Nanobody variants against a nitrogen fixation NifU-like protein

The starting design is a 116-residue nanobody that sits across the loops, strands and helices of one face of a nitrogen fixation NifU-like protein. All structures and binding effects here come from computation, not measurement.

Target sequence: MYTEKVMDHFENPRNSGEIENASGVGEVGNAKCGDIMRMYLEVEDGIIKDVKFKTFGCGAAVATSSMATELIKGKTLEEAEKITNKKVVEELGGLPSEKIHCSVLAEEAIRAAIKDYREKEKSQ

Starting nanobody: QLQLVESGGGLVQAGGSMRLSCAASGTSGIYSAGWHRQAPGKQRELVAKIIREDPWYDDSVKGRFTISRDNTKNTVYLQMNSLKVEDTAVYYCAAVIDWDGADPYWGQGTQVTVSS

Modelled complex:
Amino acid sequence: MYTEKVMDHFENPRNSGEIENASGVGEVGNAKCGDIMRMYLEVEDGIIKDVKFKTFGCGAAVATSSMATELIKGKTLEEAEKITNKKVVEELGGLPSEKIHCSVLAEEAIRAAIKDYREKEKSQ
Amino acid sequence: QLQLVESGGGLVQAGGSMRLSCAASGTSGIYSAGWHRQAPGKQRELVAKIIREDPWYDDSVKGRFTISRDNTKNTVYLQMNSLKVEDTAVYYCAAVIDWDGADPYWGQGTQVTVSS
């Protein structure tokens, strides 16, 4: 059912953690349903130099968050914004149909974190 | 058979403290656990959740409530401090056993009543 990559990213999540005083922070999901993702970005010269995440959801959500952070690390903000849930699922080698919604949360978290960064820049 | 048994609810004055417990039996471990509450006429809402060692809190309880777990007792706790009348609700423990599980198991609920 789950690919070797999904299992690896669940058991050994990349970029799990927080960034103190992050350049941008995005939190998405539904607190009433209990699926929440928070993403932290460190941005320098329009490049995502570091990224961390915390996910409060099922293990498939952890795996998709882990892969999403790997796909955007080192990318420009513009490149990262183009990352879709479909790309994340493709890089994991697929997910069961009932778990596809977990990849949408990762996509939304990326955009939320970048939006937060850009809004903070406008206020400076 | 998996069971979640909540305890510790009751009547407490505003400003007081109370600790809820949720004991899990019929399993060797829990992937995640949380506390939800439902006030009369309102929808059930997530109050706090813990996955592995990471807690999450709703803004309405942040700084006042603490979720914790004791894996040796297979038990989840909610320490509630500085209680307000608006915290009055039935509190439900929820647990997800498997890493990829979507549907939590639920406890029976325990009433918490905060009087002014």

Numbering runs sequentially along each chain and follows no antibody scheme. The binder's CDR2 gathers around target Phe56, with binder Trp56 also reaching target Ala31 and Ile36. Tyr31 of CDR1 and Trp99 of CDR3 both lie against target Phe10, and framework Leu46 meets target Ala31. Each candidate is made from the working design, the best so far, and compared with it.

The first candidate combines Asp54Gln in CDR2 with Trp99Val in CDR3. Asp54 touches target Phe56 and forms a salt bridge with target Lys54, while Trp99 lies against target Tyr2, Met7, Phe10 and Gly59. Predicted affinity decreases. No reliable pose emerges, and either the lost charge or the lost ring could be responsible.

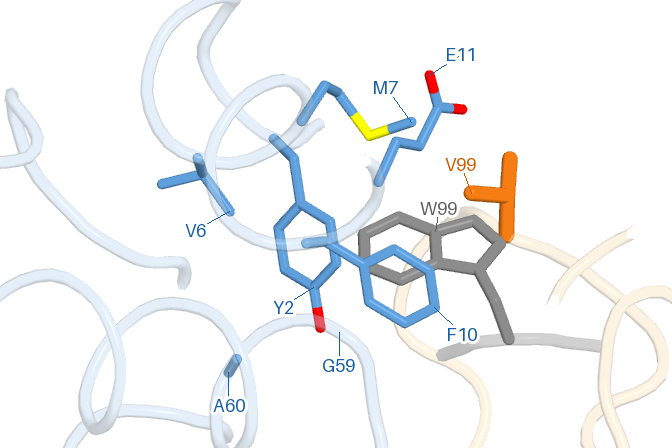
Trp99Val near target Tyr2, Met7, Phe10 and Gly59, with the old side chain gray, the new one orange and target residues blue. Throughout, dashed lines are the polar contacts of just the one model drawn; a bond that most other predictions lack is treated as absent in the text.

Next come Tyr31Ala in CDR1 and Lys49Ile in CDR2. Tyr31 rests on target Phe10 and Cys58, and Lys49 hydrogen-bonds to the target backbone at Gly34 and Phe56. The candidate ranks far worse and cannot be placed with confidence. Alanine has no ring and isoleucine has no side-chain donor, so both swaps may contribute.

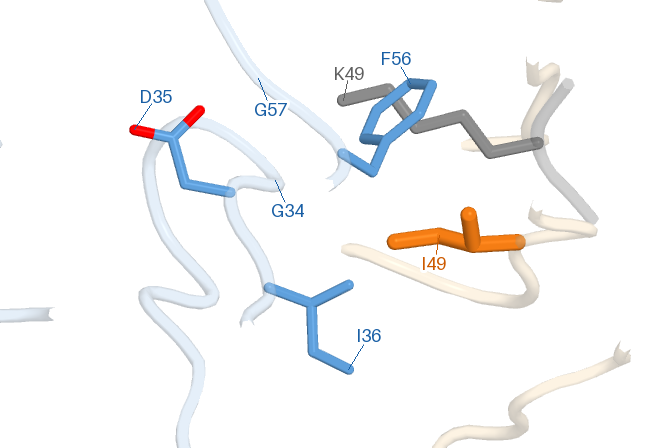
Lys49Ile beside target Gly34, Asp35 and Phe56.

Trp99Tyr and Asp100Leu change adjacent CDR3 residues. Beside the tryptophan's patch, Asp100 touches and hydrogen-bonds to target Tyr2, and its backbone bonds to target Lys99. The modelled interface deteriorates sharply, leaving the pose uncertain. Tyrosine may cover the patch less fully than an indole, and leucine cannot accept the hydrogen bond from target Tyr2.

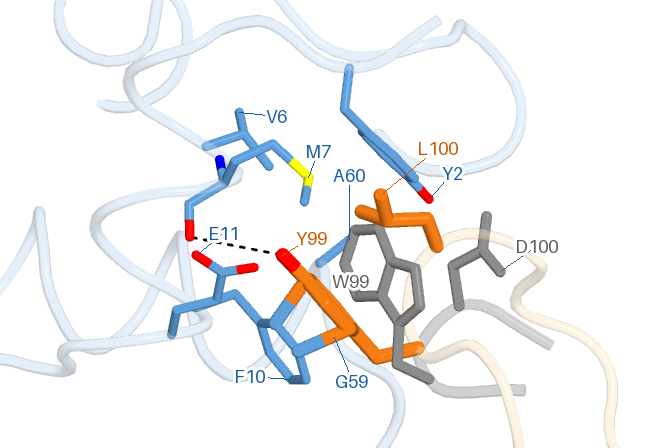
Trp99Tyr and Asp100Leu with target Tyr2, Met7, Phe10 and Gly59.

Trp99Ile comes alone, replacing the indole that spans target Tyr2, Met7 and Phe10 with a branched aliphatic group. Predicted affinity falls steeply. There is no dependable pose, but here the loss belongs to a single swap. Hydrophobicity alone seems insufficient, and the patch probably needs tryptophan's broad, flat surface.

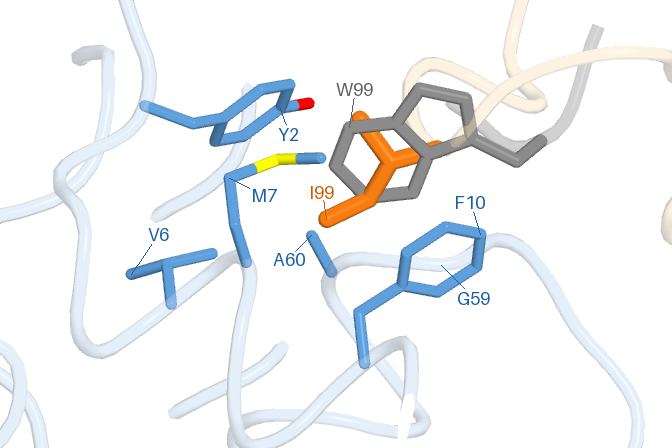
Trp99Ile among target Tyr2, Val6, Met7 and Phe10.

Tyr31Asn and Arg52Tyr both alter neighbours of target Phe10. Tyr31 leans on that residue, and Arg52 in CDR2 hydrogen-bonds to its backbone. The pair is predicted to be strongly deleterious, with no trustworthy placement. Asparagine offers little nonpolar surface, and a rigid tyrosine may not reach the backbone as arginine does.

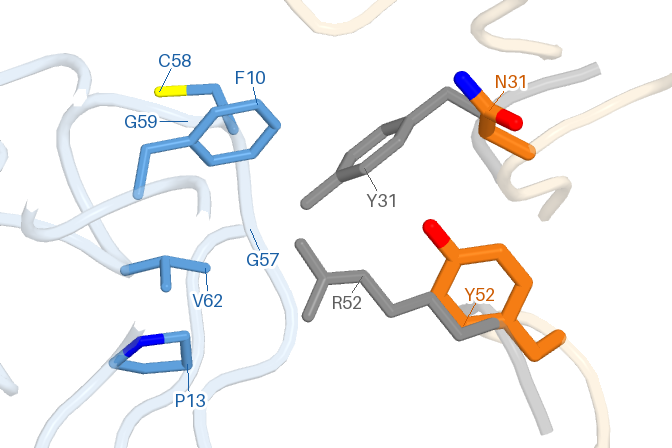
Tyr31Asn and Arg52Tyr near target Phe10, Pro13 and Cys58.

Trp56Leu in CDR2 is paired with Trp99Ile. Binder Trp56 covers target Ala31, Ile36 and Phe56, while Trp99 covers the patch around target Met7. This candidate ranks much worse, and its pose is unresolved. Since Trp99Ile causes a large predicted loss by itself, we learn little about leucine at binder position 56.

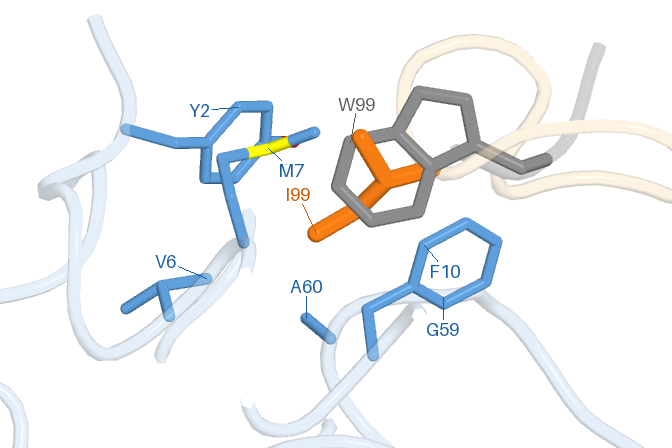
Trp99Ile facing target Tyr2, Met7, Phe10 and Gly59.

In the candidate with Pro55Phe and Asp100Val, the original CDR2 proline only grazes target Phe56, whereas the aspartate hydrogen-bonds to target Tyr2. Predicted affinity decreases, and the new contacts cannot be assigned. Valine removes a polar partner for that tyrosine, though the bulky phenylalanine might also disturb CDR2.

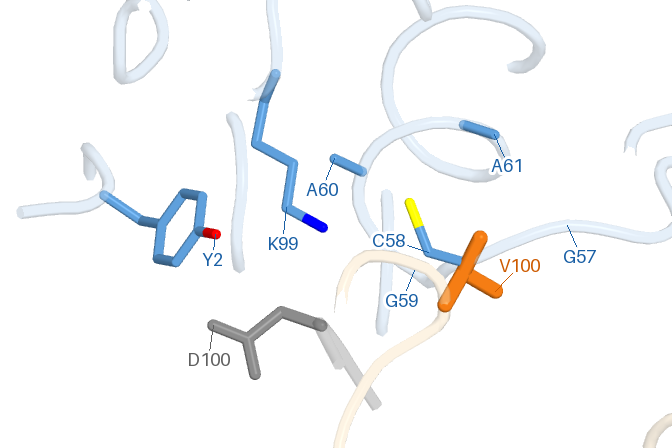
Asp100Val laid onto the earlier design's pose, near target Tyr2, Gly59 and Lys99.

Tyr31Asn returns with Arg52Phe, again replacing the ring against target Phe10 and Cys58 and the donor to the Phe10 backbone. The modelled interface deteriorates badly, with no settled pose. Phenylalanine cannot supply arginine's hydrogen bond, but the shared Tyr31Asn could account for both this result and the one with Arg52Tyr.

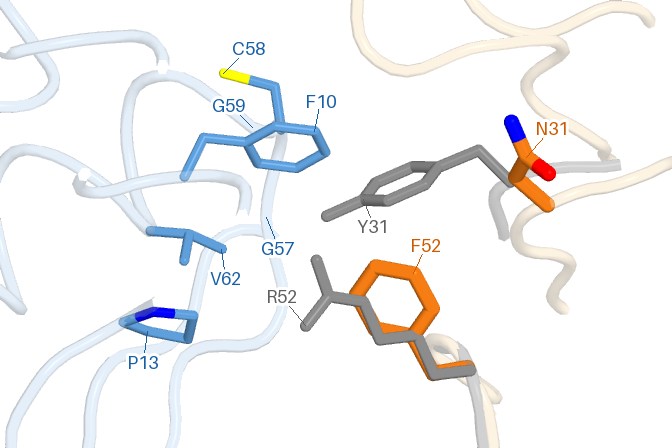
Tyr31Asn and Arg52Phe laid onto the earlier design's pose, near target Phe10, Pro13 and Cys58.

Asp54Tyr and Trp99Phe replace the salt-bridge partner of target Lys54 and the indole against target Met7 and Phe10. The result ranks far worse, and its placement is doubtful. This fits the idea that a smaller aromatic cannot stand in for Trp99, although the lost charge confounds the comparison.

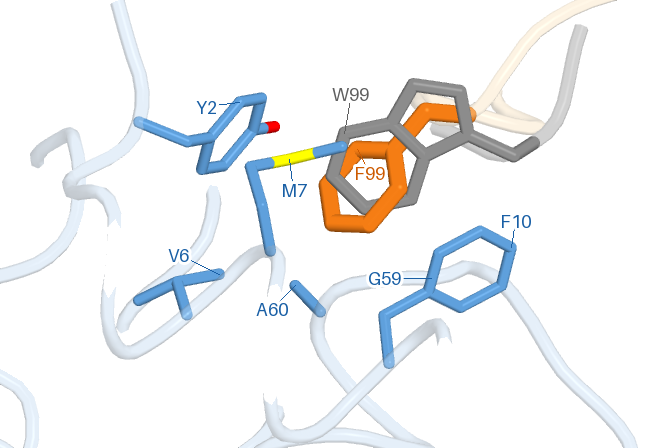
Trp99Phe with target Tyr2, Met7, Phe10 and Gly59.

Tyr31Leu changes only the CDR1 residue lying on target Phe10 and Cys58. Predicted affinity drops sharply, and no convincing pose remains. Leucine is still hydrophobic, so the site probably depends on something more particular to tyrosine: its flat ring, its reach or its hydroxyl.

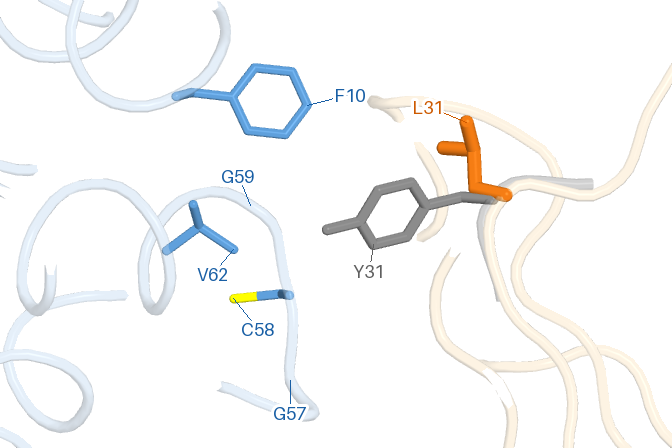
Tyr31Leu laid onto the earlier design's pose, beside target Phe10, Gly57 and Cys58.

Arg52Pro and Asp100Glu alter the side chains that hydrogen-bond to the target's Phe10 backbone and Tyr2, respectively. Together they are predicted to be deleterious, and the geometry is uncertain. Proline removes a donor and constrains the loop, while glutamate keeps the charge but may carry it too far out.

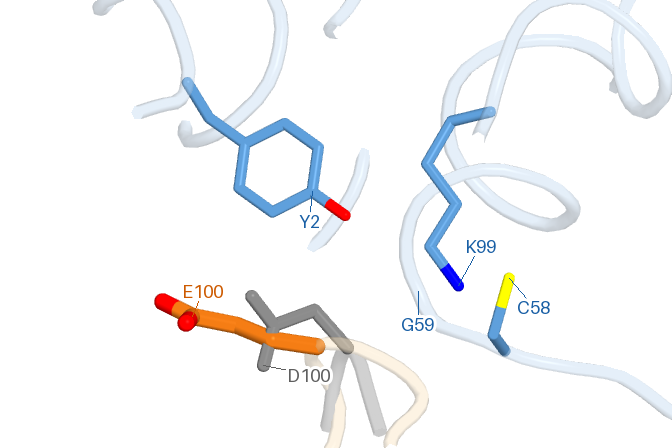
Asp100Glu near target Tyr2, Cys58, Gly59 and Lys99.

Ile51Leu moves a side-chain branch in CDR2, where the isoleucine rests against target Phe56 and Gly57. Predicted affinity increases, and this becomes the working design. Leucine touches the same residues, and framework Leu46 gains contact with target Gly34. The contacts offer little explanation, though leucine's shape may let the binder settle more comfortably.

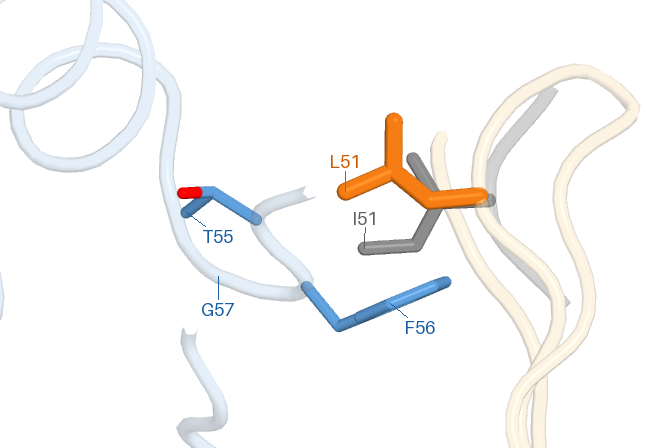
Ile51Leu against target Thr55, Phe56 and Gly57.

On the Leu51 background come Tyr31Glu and Arg52Lys. Tyr31 now hydrogen-bonds to the backbone of target Gly57 as well as touching target Phe10 and Cys58, and Arg52 both touches and bonds to that phenylalanine. The candidate ranks far worse and has no reliable pose. A carboxylate beside the target's aromatic ring is plausibly costly, and lysine may not reproduce arginine's geometry.

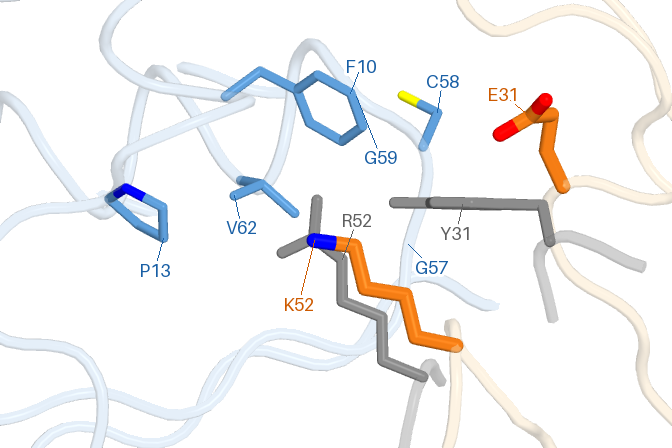
Tyr31Glu and Arg52Lys with target Phe10, Pro13 and Gly57.

Tyr31Gln and Lys49Leu replace side chains that bond to the target backbone, the tyrosine at Gly57 and the lysine at Gly34 and Phe56. The modelled interface deteriorates severely, and the new contacts are unknown. Glutamine can hydrogen-bond but has no ring, while leucine has no amine, so each probably does only part of its predecessor's job.

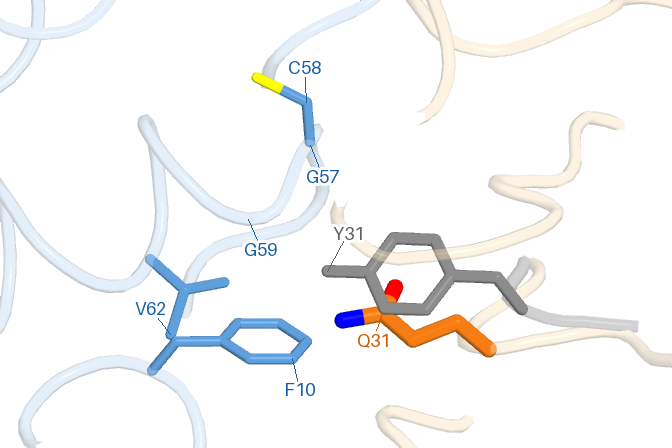
Tyr31Gln near target Phe10, Gly57 and Cys58.

Tyr31His comes with Asp100Leu. Tyr31 lies against target Phe10 and Cys58, and in this working design Asp100 touches target Tyr2 while its backbone bonds to target Lys99. Predicted affinity decreases greatly, without a clear pose. Histidine may be too short or too polar, but its effect cannot be separated from the loss of the aspartate.

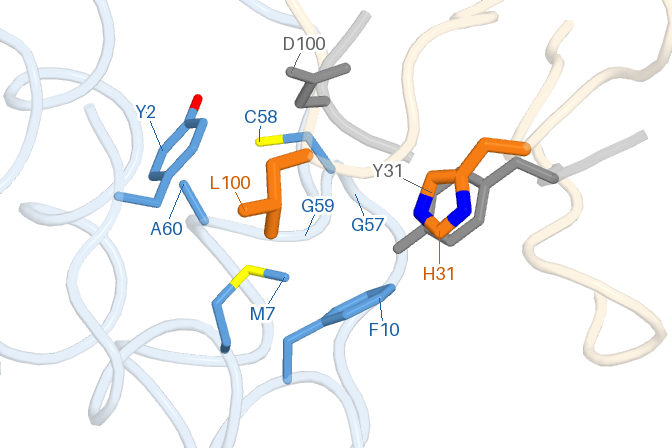
Asp100Leu and Tyr31His among target Tyr2, Phe10, Gly57 and Cys58.

Gly101Ser and Ala102Ser add hydroxyls to CDR3. Gly101 just brushes target Cys58 and Lys99, and Ala102 brushes only the lysine. The candidate ranks better, so both serines join Leu51 in the working design. Each makes only slight contact with target Cys58 and Lys99, which does not explain the gain. Small polar groups may suit this edge, or replacing glycine may steady the loop.

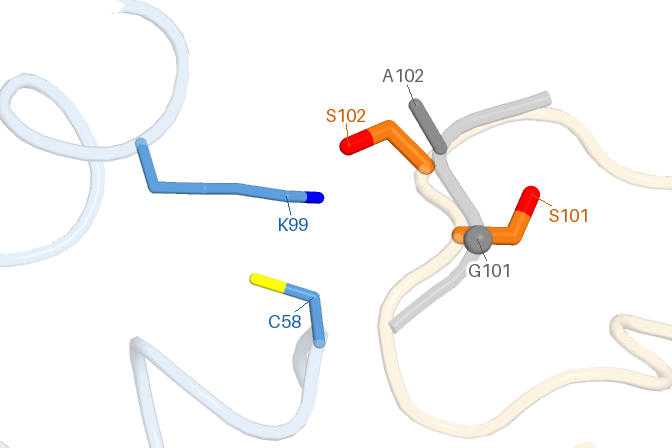
Gly101Ser and Ala102Ser beside target Cys58 and Lys99.

Tyr31Arg and Ser101Ala replace the tyrosine at target Phe10, Gly57 and Cys58 and the serine that skims target Cys58 and Lys99. The combination is predicted to be highly deleterious and cannot be placed reliably. Given the other Tyr31 variants, arginine is the likelier cause, though alanine is not tested alone.

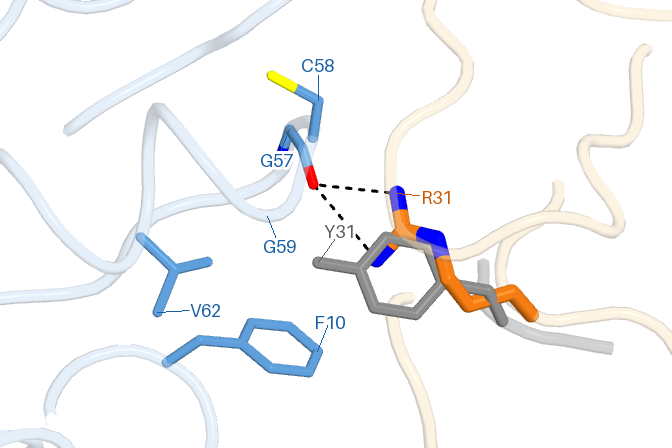
Tyr31Arg with target Phe10, Gly57, Cys58 and Val62.

Pro55Leu and Ser101Thr change peripheral residues, the proline grazing target Phe56 and the serine grazing target Cys58 and Lys99. The modelled interface improves, and both swaps are carried forward. Leu55 lightly touches target Lys54 and Phe56, and Thr101 keeps the serine's slight contacts.

The larger changes lie elsewhere. Binder Asp100 regains its hydrogen bond to target Tyr2 and forms a salt bridge with target Lys99, and binder Ser102 bonds to target Asp35. In exchange, Tyr31 loses its packing against target Cys58, Leu51 its packing against target Gly57, and Lys49 its bond to the backbone of target Phe56. A small reseating may favor the polar contacts of CDR3, but neither swap can be credited alone.

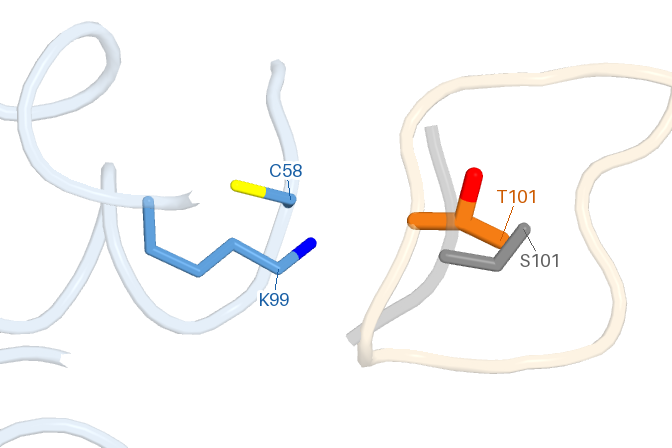
Ser101Thr next to target Cys58 and Lys99.

Lys49Asn and Leu51Thr shorten CDR2 side chains that lie against target Phe56; the lysine also touches target Gly34 and bonds to its backbone. Predicted affinity falls a long way. Asn49 still meets target Phe56 but loses Gly34, and Thr51 only skims target Phe56 and Gly57. Binder Tyr31 and Trp56 lose their hydrogen bonds to target Gly57 and Glu27, and Asp54 comes away from target Phe56. New contacts from Tyr31 to target Gly59 and Ser102 to target Lys99 apparently cannot offset the shorter reach of CDR2.

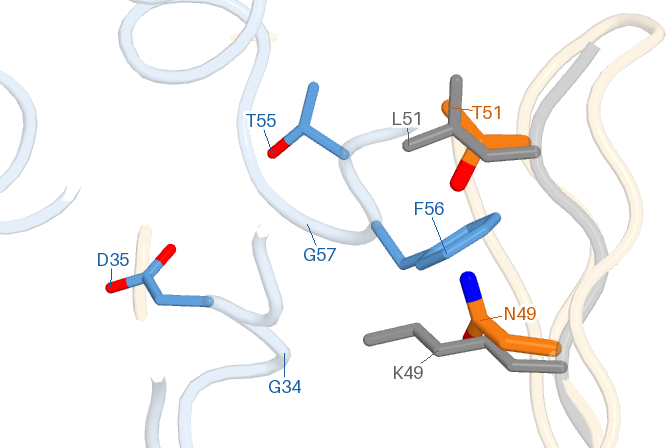
Lys49Asn and Leu51Thr near target Gly34, Phe56 and Gly57.

The best design overall carries Ile51Leu, Pro55Leu, Gly101Thr and Ala102Ser. It ranks far better than the start, and its interface is confidently modelled.

Final nanobody: QLQLVESGGGLVQAGGSMRLSCAASGTSGIYSAGWHRQAPGKQRELVAKILREDLWYDDSVKGRFTISRDNTKNTVYLQMNSLKVEDTAVYYCAAVIDWDTSDPYWGQGTQVTVSS

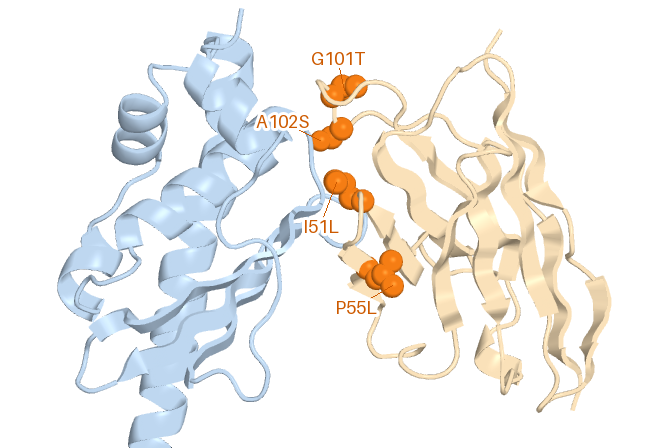
The whole final complex, with the target pale blue, the binder pale orange and the side chains that differ from the start as orange spheres.

The predictions favor a binder with large aromatics around target Phe10. The clearest cases, each supported by a single swap, are Trp99, which also covers target Tyr2, Met7 and Gly59, and Tyr31, which bonds to the backbone of target Gly57. Around target Phe56 they favor leucine over isoleucine at binder position 51. The best model also keeps a long donor, Lys49, for the backbone of target Gly34, Arg52 at target Phe10, Asp54 beside target Lys54, and Trp56 across target Glu27, Ala31, Ile36 and Phe56, although these binder residues are changed only in combinations.

At the edge, the predictions favor Asp100 between target Tyr2 and Lys99, followed by small hydroxyl-bearing residues at binder positions 101 and 102, together with leucine at 55. They argue against replacing Tyr31 or shrinking Trp99 and, less directly, against shortening the side chains at binder positions 49 and 51 or putting nonpolar groups in place of Lys49, Arg52 and Asp100.